# Designing a minibinder against the putative HNH nuclease YajD

Our target is the putative HNH nuclease YajD from Eubacteriales, possibly a single domain of it: MRIELFDAIKQGDTRKFYKSKEWLAKRSQIKIRDNNECQKCKRRGRYSKATCVHHKKHLKDYPELALTDDNLESLCDPCHNEEHPEKLIKKESSKKFINEERWE

We start from this 93-residue minibinder: QEEIYDQFIGDVLFDAAEVVDGDEEEEEELLNDFEEGLDEVDEDEDEDDAEEYIKKMGEKLSKAVSKSKNGEKLRKVIERNVERYLKLLDQQQ

Structure prediction before any mutation:
């Protein structure tokens, strides 16, 4: 991984990483590895099409694992949301905050 | 919203990889074109407007691949995914 991507992740600019060819290539490799199936659904005996590739260890906490195969798995949206309930709560709280300012 | 953008990019790339049909040189060109196109997306624009951001990404990716061997097919893949994600965003709103 290029040093500028590693530095960008550490500085909180994860978008630069997600736009990089290194991530694009790895993401495709993982989707192929996982047969485009949500791995949590597969473990539960169900089929669901994967919509994202998820970092098991969070990117900003473990930038050294950003492209590590064992740290990556394909998930569908509902399973991905289960892994990030804090993001859902944060997004909803932010929307409420903004809406309250607008409505008040 | 950041994650829906990665989902969009990933879906476009997945479909585009099928177009290049395992040609390693063309696949490398595709990855470079995608990075170039996505780097042109203005991050200073209001990224709370997910529909505009998806449209902008589609525009930049289409421009970036226009010079490639399979540019026409790649452009259609990109446009199809833009339409799909705009519809998904409307359903979530």
């Amino acid at each position: 991984m290029r040093i500028e991507l590693f530095d960008a992740i550490k500085q909180g600019d994860t978008r630069k990483f997600y736009k990089s060819k290194e991530w694009l290539a790895k993401r495709s490799q993982i989707k192929i590895r996982d047969n485009n199936e949500c791995q949590k659904c597969k473990r539960r005996g169900r089929y669901s099409k994967a919509t994202c590739v998820h970092h098991k260890k969070h990117l900003k906490d473990y930038p050294e694992l950003a492209l590590t195969d064992d740290n990556l798995e394909s998930l569908c949206d509902p399973c991905h949301n289960e892994e990030h309930p804090e993001k859902l709560i944060k997004k909803e709280s932010s929307k409420k905050f903004i809406n309250e300012e607008r409505w008040e | 919203q950041e994650e829906i953008y990665d989902q969009f990019i990933g879906d476009v790339l997945f479909d585009a990889a099928e177009v290049v049909d395992g040609d390693e040189e063309e696949e490398e060109e595709l990855l470079n074109d995608f990075e170039e196109g996505l780097d042109e997306v203005d991050e200073d624009e209001d990224e709370d407007d997910a529909e505009e951001y998806i449209k902008k990404m589609g525009e930049k990716l289409s421009k970036a691949v226009s010079k490639s061997k399979n540019g026409e097919k790649l452009r259609k893949v990109i446009e199809r995914n833009v339409e799909r994600y705009l519809k998904l965003l409307d359903q979530q709103q």

The site centres on a helical stretch of the target, where L24 and A25 offer a nonpolar patch among the basic K19, K21, R27 and K31. The binder meets it mainly with its first two helices. Every structure and binding outcome here comes from computation, and none from experiment. Each variant is built on the best design so far, the incumbent.

## The binder's acidic face and its neighbours

We begin with E3Q, D6R and F14A, and what happens to predicted binding is that it goes down. In the incumbent, E3 pairs with the target's K87 and H80, D6 engages its R27 and W23, and F14 has no steady partner. The variant cannot be placed reliably. An arginine facing R27 may be repelled, though the edits aren't separated.

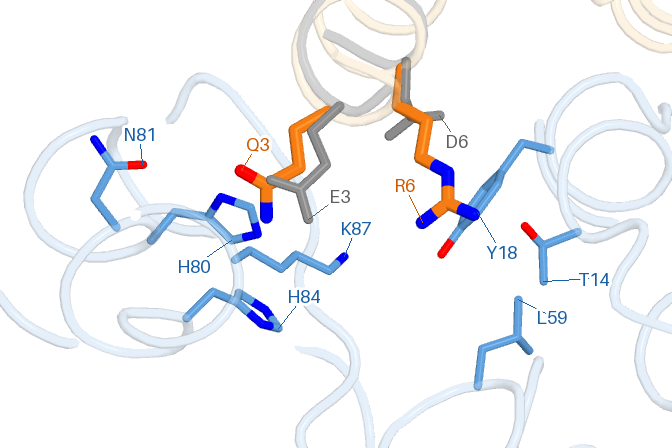
D6R and E3Q laid onto the earlier pose near the target's Y18, H80 and K87, with old side chains gray, new ones orange and target residues blue. Dashes in these pictures mark polar contacts in a single prediction; a bond that most other predictions lack is treated as absent in the text.

It seems that the D11H, L38V variant binds less strongly than the incumbent in the model. Histidine gives up the charge that paired with the target's K31, and valine is shorter than the leucine resting against its K19. No dependable arrangement emerges, and either edit could be responsible.

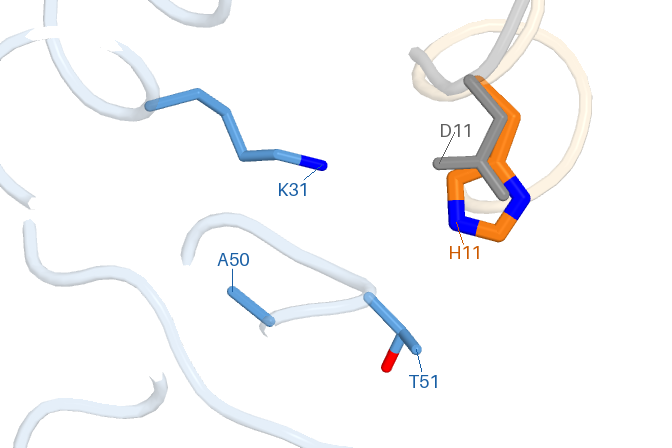
D11H laid onto the earlier pose, beside the target's K31 and T51.

On the matter of E3Q with D6S, computed binding suffers. The binder's position is again uncertain. Serine brings no positive charge, so repulsion cannot be the whole story at position 6. Simply losing the acids that meet the target's K87 and R27 may be costly.

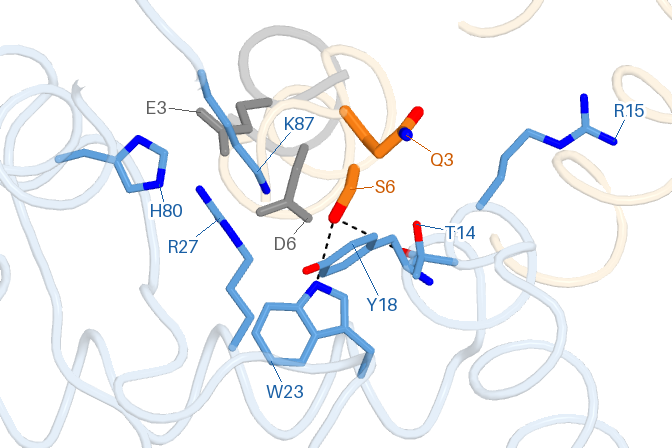
D6S and E3Q with the target's W23, R27, H80 and K87.

Now, when it comes to F14Y and Y53F, predicted binding gets worse. One edit adds a hydroxyl to a ring with no steady contact, and the other removes the hydroxyl that hydrogen-bonds to the target's K19. That bond may matter, but the model offers no trustworthy complex to check.

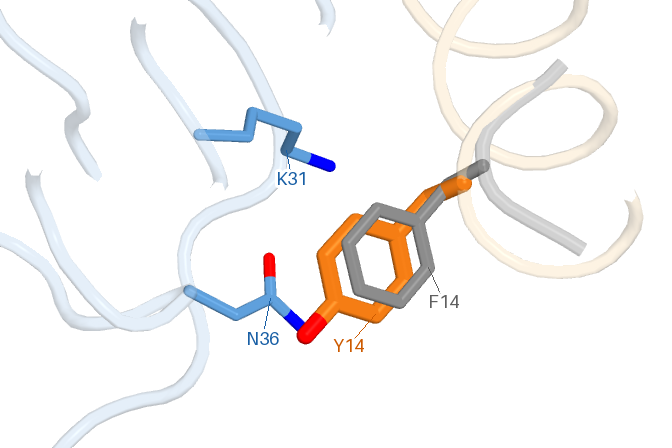
F14Y near the target's K31 and N36.

With D11R and E43V, expected binding goes down. Valine removes an acid close to the target's D13, which could ease repulsion, but arginine turns the partner of the target's K31 into a like charge. That reversal may be why the docking becomes uncertain.

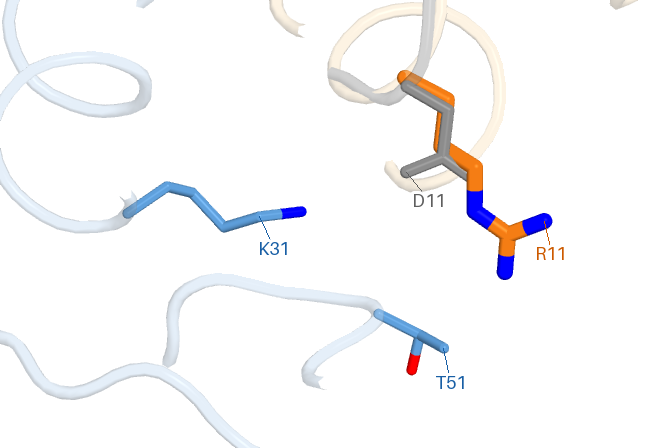
D11R laid onto the earlier pose, with the target's K31 and T51.

## The first helix along the target's L24 and S28

The Q7N, L13Y, F14Y variant is predicted to bind far more strongly than the incumbent. The binder's Y13 keeps leucine's contact with the target's L24 and also reaches S28, while Y14 now lies against the target's S28 and K31. The shorter N7 gives up glutamine's hydrogen bond to the target's D77 and only grazes R27, T51 and C52.

Nearby, the binder's I9 meets the target's L24 and the backbone of G10 bonds to its R27, while D6 trades R27 for Y18. Broader aromatic coverage plausibly drives the gain, though no edit is isolated, and F14Y has already appeared in a losing pair. All three edits carry forward.

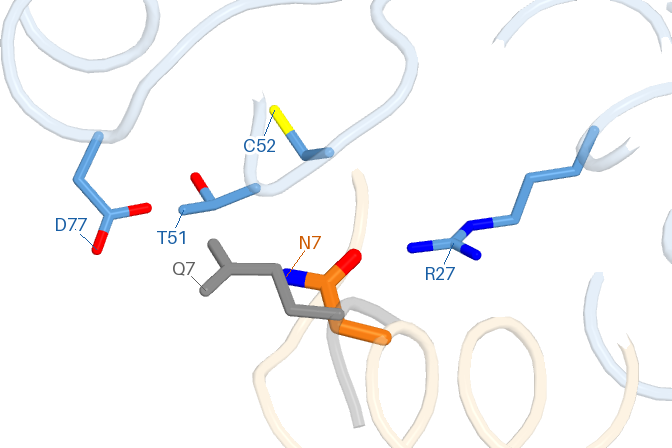
Q7N among the target's R27, T51, C52 and D77.

On the matter of N7T and E35S, modelled binding is essentially unaffected, and the incumbent stays. Threonine makes only glancing contact, as asparagine did. Serine still touches the target's K21, and loses both a salt bridge to its R2 and an awkward closeness to its E22. Those effects may cancel.

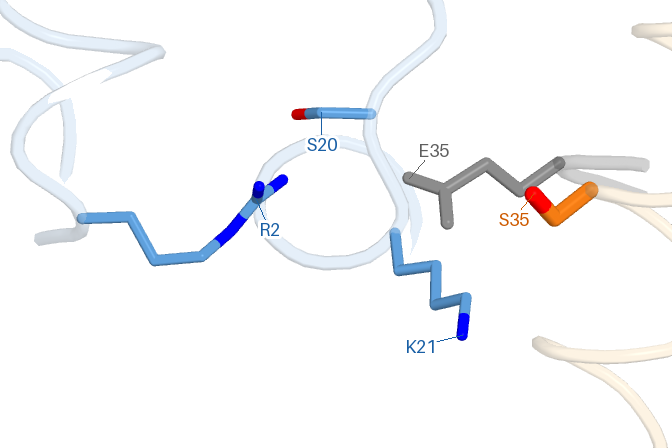
E35S beside the target's R2, S20 and K21.

## Around the target's R15, K19 and K21

Now, when it comes to E2D, Y5Q and D6H, predicted binding gets much worse. The binder's E2 has no steady partner, but Y5 leans on the target's R15 and D6 forms a salt bridge with it. The variant finds no convincing placement, perhaps because both ring and charge are withdrawn from that arginine.

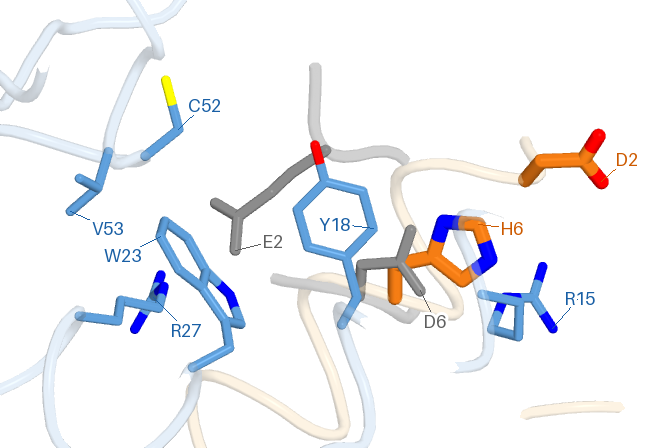
E2D and D6H laid onto the earlier pose, near the target's R15, Y18 and R27.

What happens to computed binding with E2Q, D11E and Y53M is that it falls sharply. Q2 gains a hydrogen bond to the target's R15, and E11 keeps the salt bridges to its R27 and K31. Methionine, however, cannot make tyrosine's bond to the target's K19, and the binder shifts, rearranging other salt bridges. Both replacements of Y53 have now come in losing variants, which suggests that its hydroxyl is useful.

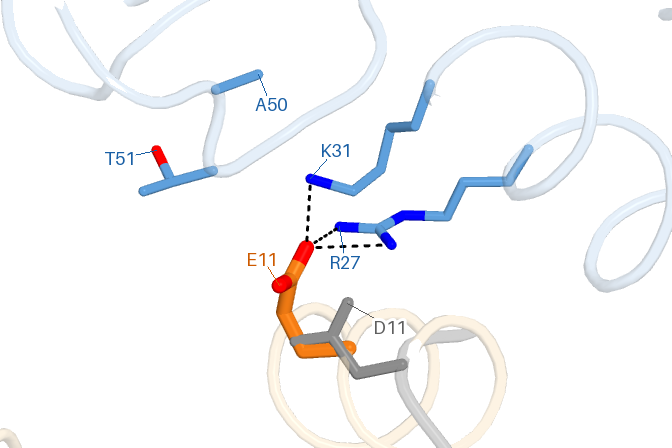
D11E with the target's R27 and K31.

It seems that the L31I, L38V variant binds far less strongly, going by the prediction. The incumbent's L31 sits against the target's K21 and A25, and L38 against its K19. Both replacements branch close to the backbone, which changes their reach and suits a helix less well. That may explain why no reliable complex appears.

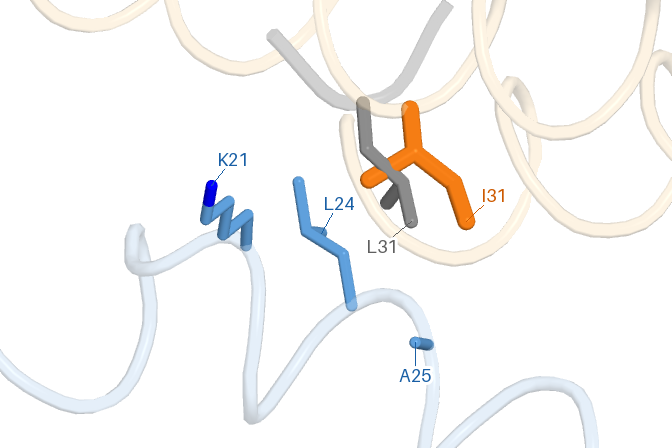
L31I beside the target's K21, L24 and A25.

## The first helix beside the target's R27

On the matter of E2L and G10Y, predicted binding suffers badly. E2 has no steady contact to lose, whereas G10 comes close enough for its backbone to bond to the target's R27. The model cannot settle the variant in place, and I infer that there may be no room for a ring here.

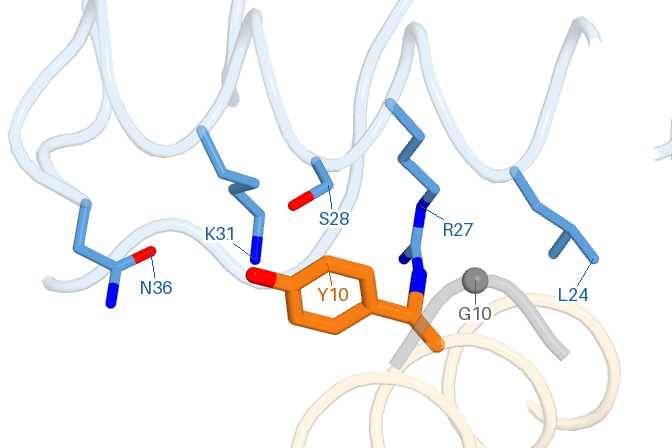
G10Y among the target's L24, R27, S28 and K31.

Now, when it comes to D6E and N7I, expected binding stays about where it was, so we keep the incumbent. E6 still lies against the target's Y18 but loses the salt bridge to R15, while I7 makes firmer contact with the target's C52. Position 7 appears to accept polar and nonpolar side chains of modest size.

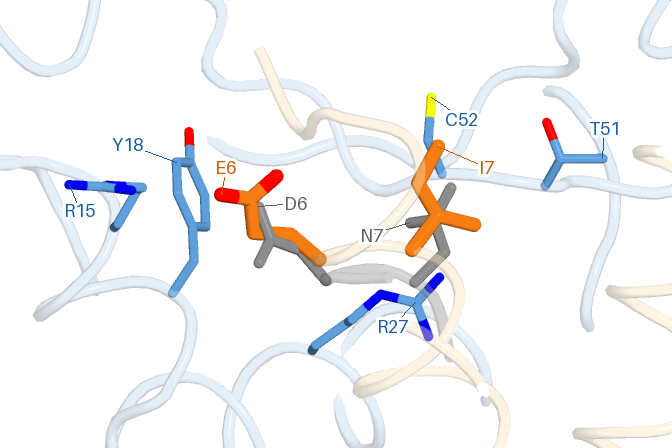
N7I and D6E with the target's R15, Y18, R27 and C52.

With Y5S, D6E and N32K, predicted binding drops steeply. Serine loses the ring's contact with the target's R15, and lysine loses asparagine's hydrogen bond to its K21, bringing a like charge instead. The binder's F34 also leaves the target's L24. E6 behaves as it did when tolerated a moment ago, so suspicion falls on the other two edits.

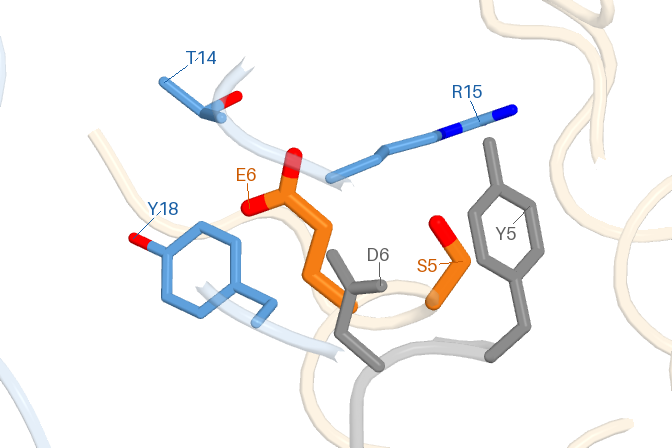
D6E and Y5S near the target's R15 and Y18.

## The binder's ends and first helix

It seems that the Q1S, Q92H variant binds more strongly than the incumbent in the model, and it takes over. Neither position touches the target steadily, before or after, so the contacts don't explain the gain.

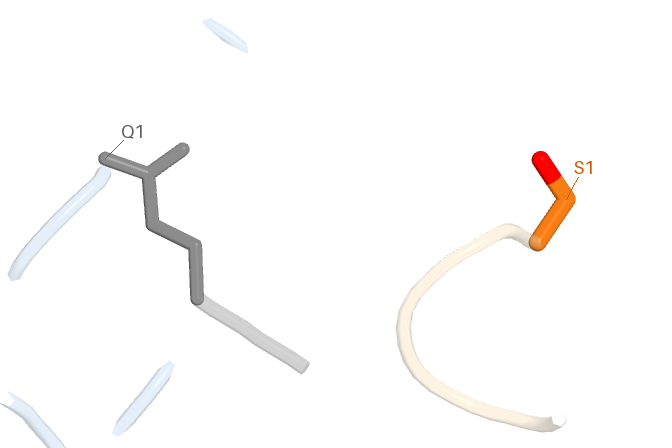
Q1S with the old binder laid onto the new pose, and no target residue close enough to draw.

On the matter of I9Y, G10Y and N32E, computed binding suffers greatly. These edits replace a contact with the target's L24, the glycine beside its R27 and a hydrogen-bond partner of its K21. Glutamate could suit that lysine, yet the variant has no credible placement. Crowding by the two rings is a reasonable guess.

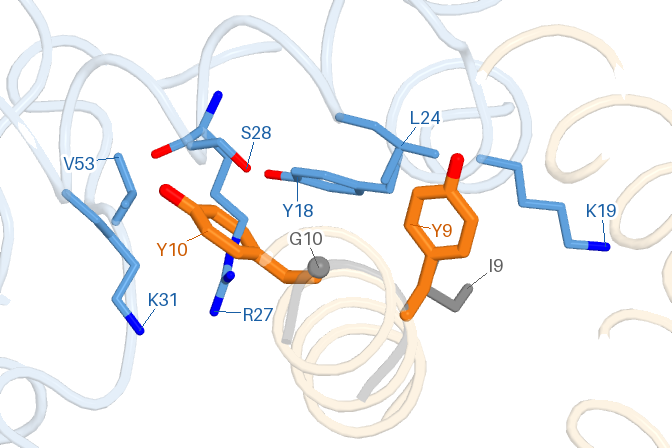
G10Y and I9Y laid onto the earlier pose, near the target's Y18, L24 and R27.

Now, when it comes to E3A and D39N, predicted binding gets better, and both edits carry forward. Position 3 gives up its salt bridge to the target's K87, and the binder shifts, with alanine resting against the target's last residue, E104. N39 brushes the target's K19, where aspartate had no steady contact. A small neutral residue may fit beside the acidic E104 better than glutamate would. So the K87 bridge is dispensable here, which hints that the early E3Q variants owed their losses to their other edits.

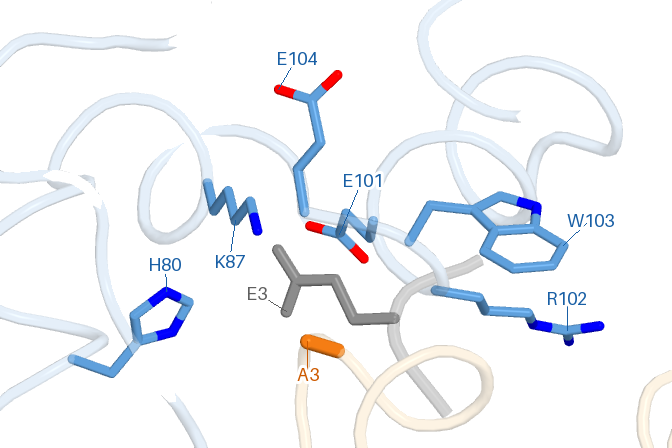
E3A with the target's K87, R102, W103 and E104.

## Between the target's K31 and its tail

What happens to modelled binding with N7H, Y13L and Y14A is that it goes down a long way. H7 exchanges asparagine's current hydrogen bond to the target's R27 for one to its D77. L13 keeps the target's L24 but loses S28, and A14 abandons its S28, K31, I32 and N36. The binder's D11 also loses its salt bridge to the target's K31. This supports the idea that the tyrosines anchor the helix, although H7 may contribute to the loss.

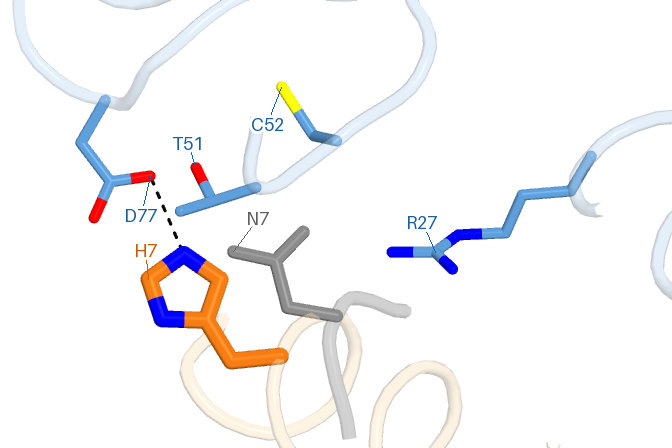
N7H with the target's R27, T51 and D77.

The A3D, G10Y variant is predicted to bind far less strongly than the incumbent. Aspartate puts an acid where alanine meets the target's E104, and tyrosine replaces a glycine that skims its R27. The placement becomes unreliable, as it has with every G10Y variant, so we cannot tell what A3D costs.

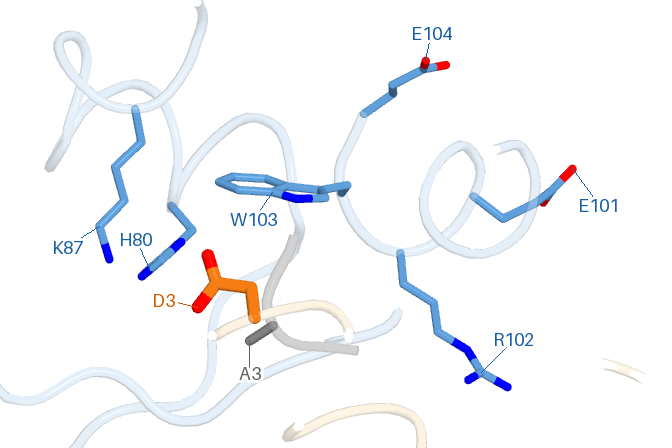
A3D near the target's R102, W103 and E104.

On the matter of I9R and D11E, expected binding suffers heavily. I9 now nestles against the target's W103, and D11 pairs with its K31. No firm arrangement survives. Arginine may sit poorly in that nonpolar contact, but D11E has appeared only in losing variants and cannot be cleared.

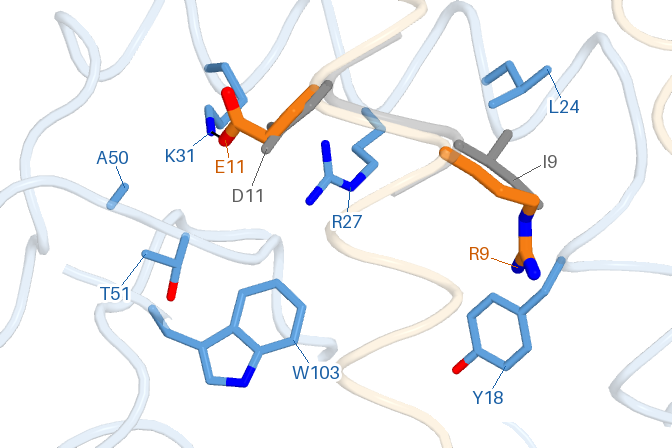
D11E and I9R laid onto the earlier pose, with the target's R27, K31 and W103.

## The whole interface

The best design carries Q1S, E3A, Q7N, L13Y, F14Y, D39N and Q92H: SEAIYDNFIGDVYYDAAEVVDGDEEEEEELLNDFEEGLNEVDEDEDEDDAEEYIKKMGEKLSKAVSKSKNGEKLRKVIERNVERYLKLLDQHQ

It is predicted to bind far better than the start, with a confidently modelled interface.

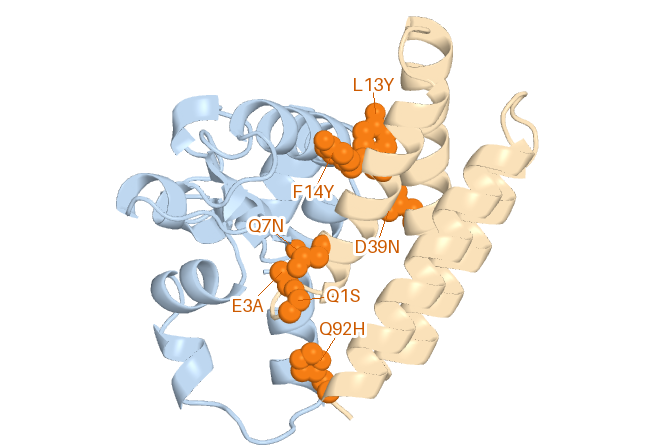
The final complex, with the target pale blue, the binder pale orange and side chains that differ from the start as orange spheres.

So what does this target want? The predictions favor tyrosines at binder positions 13 and 14, covering the target's surface from L24 to N36. They favor acids at 6 and 11, here aspartates facing the target's R27 and K31. Along the second helix, the binder's L31 and F34 cover the target's L24, E28 and N32 engage its K21, and L38 meets its K19, which also bonds to the binder's Y53.

The target's tail forms the other part of the modelled interface. The binder's I4, Y5 and D6 make backbone hydrogen bonds with the target's R102, while Y5, I9 and Y53 lie against its W103. The binder's loop acids E43, E47 and D48 reach the target's R15, K19 and N99. A small neutral residue appears to suit binder position 3, and positions 7 and 35 allow some freedom.

The predictions argue against bulk at binder position 10, positive charge at 6, 9, 11 or 32, branching near the backbone at 31 and 38, and giving up the tyrosines at 5, 13, 14 or 53. Since every variant combines edits, each of these preferences remains an inference.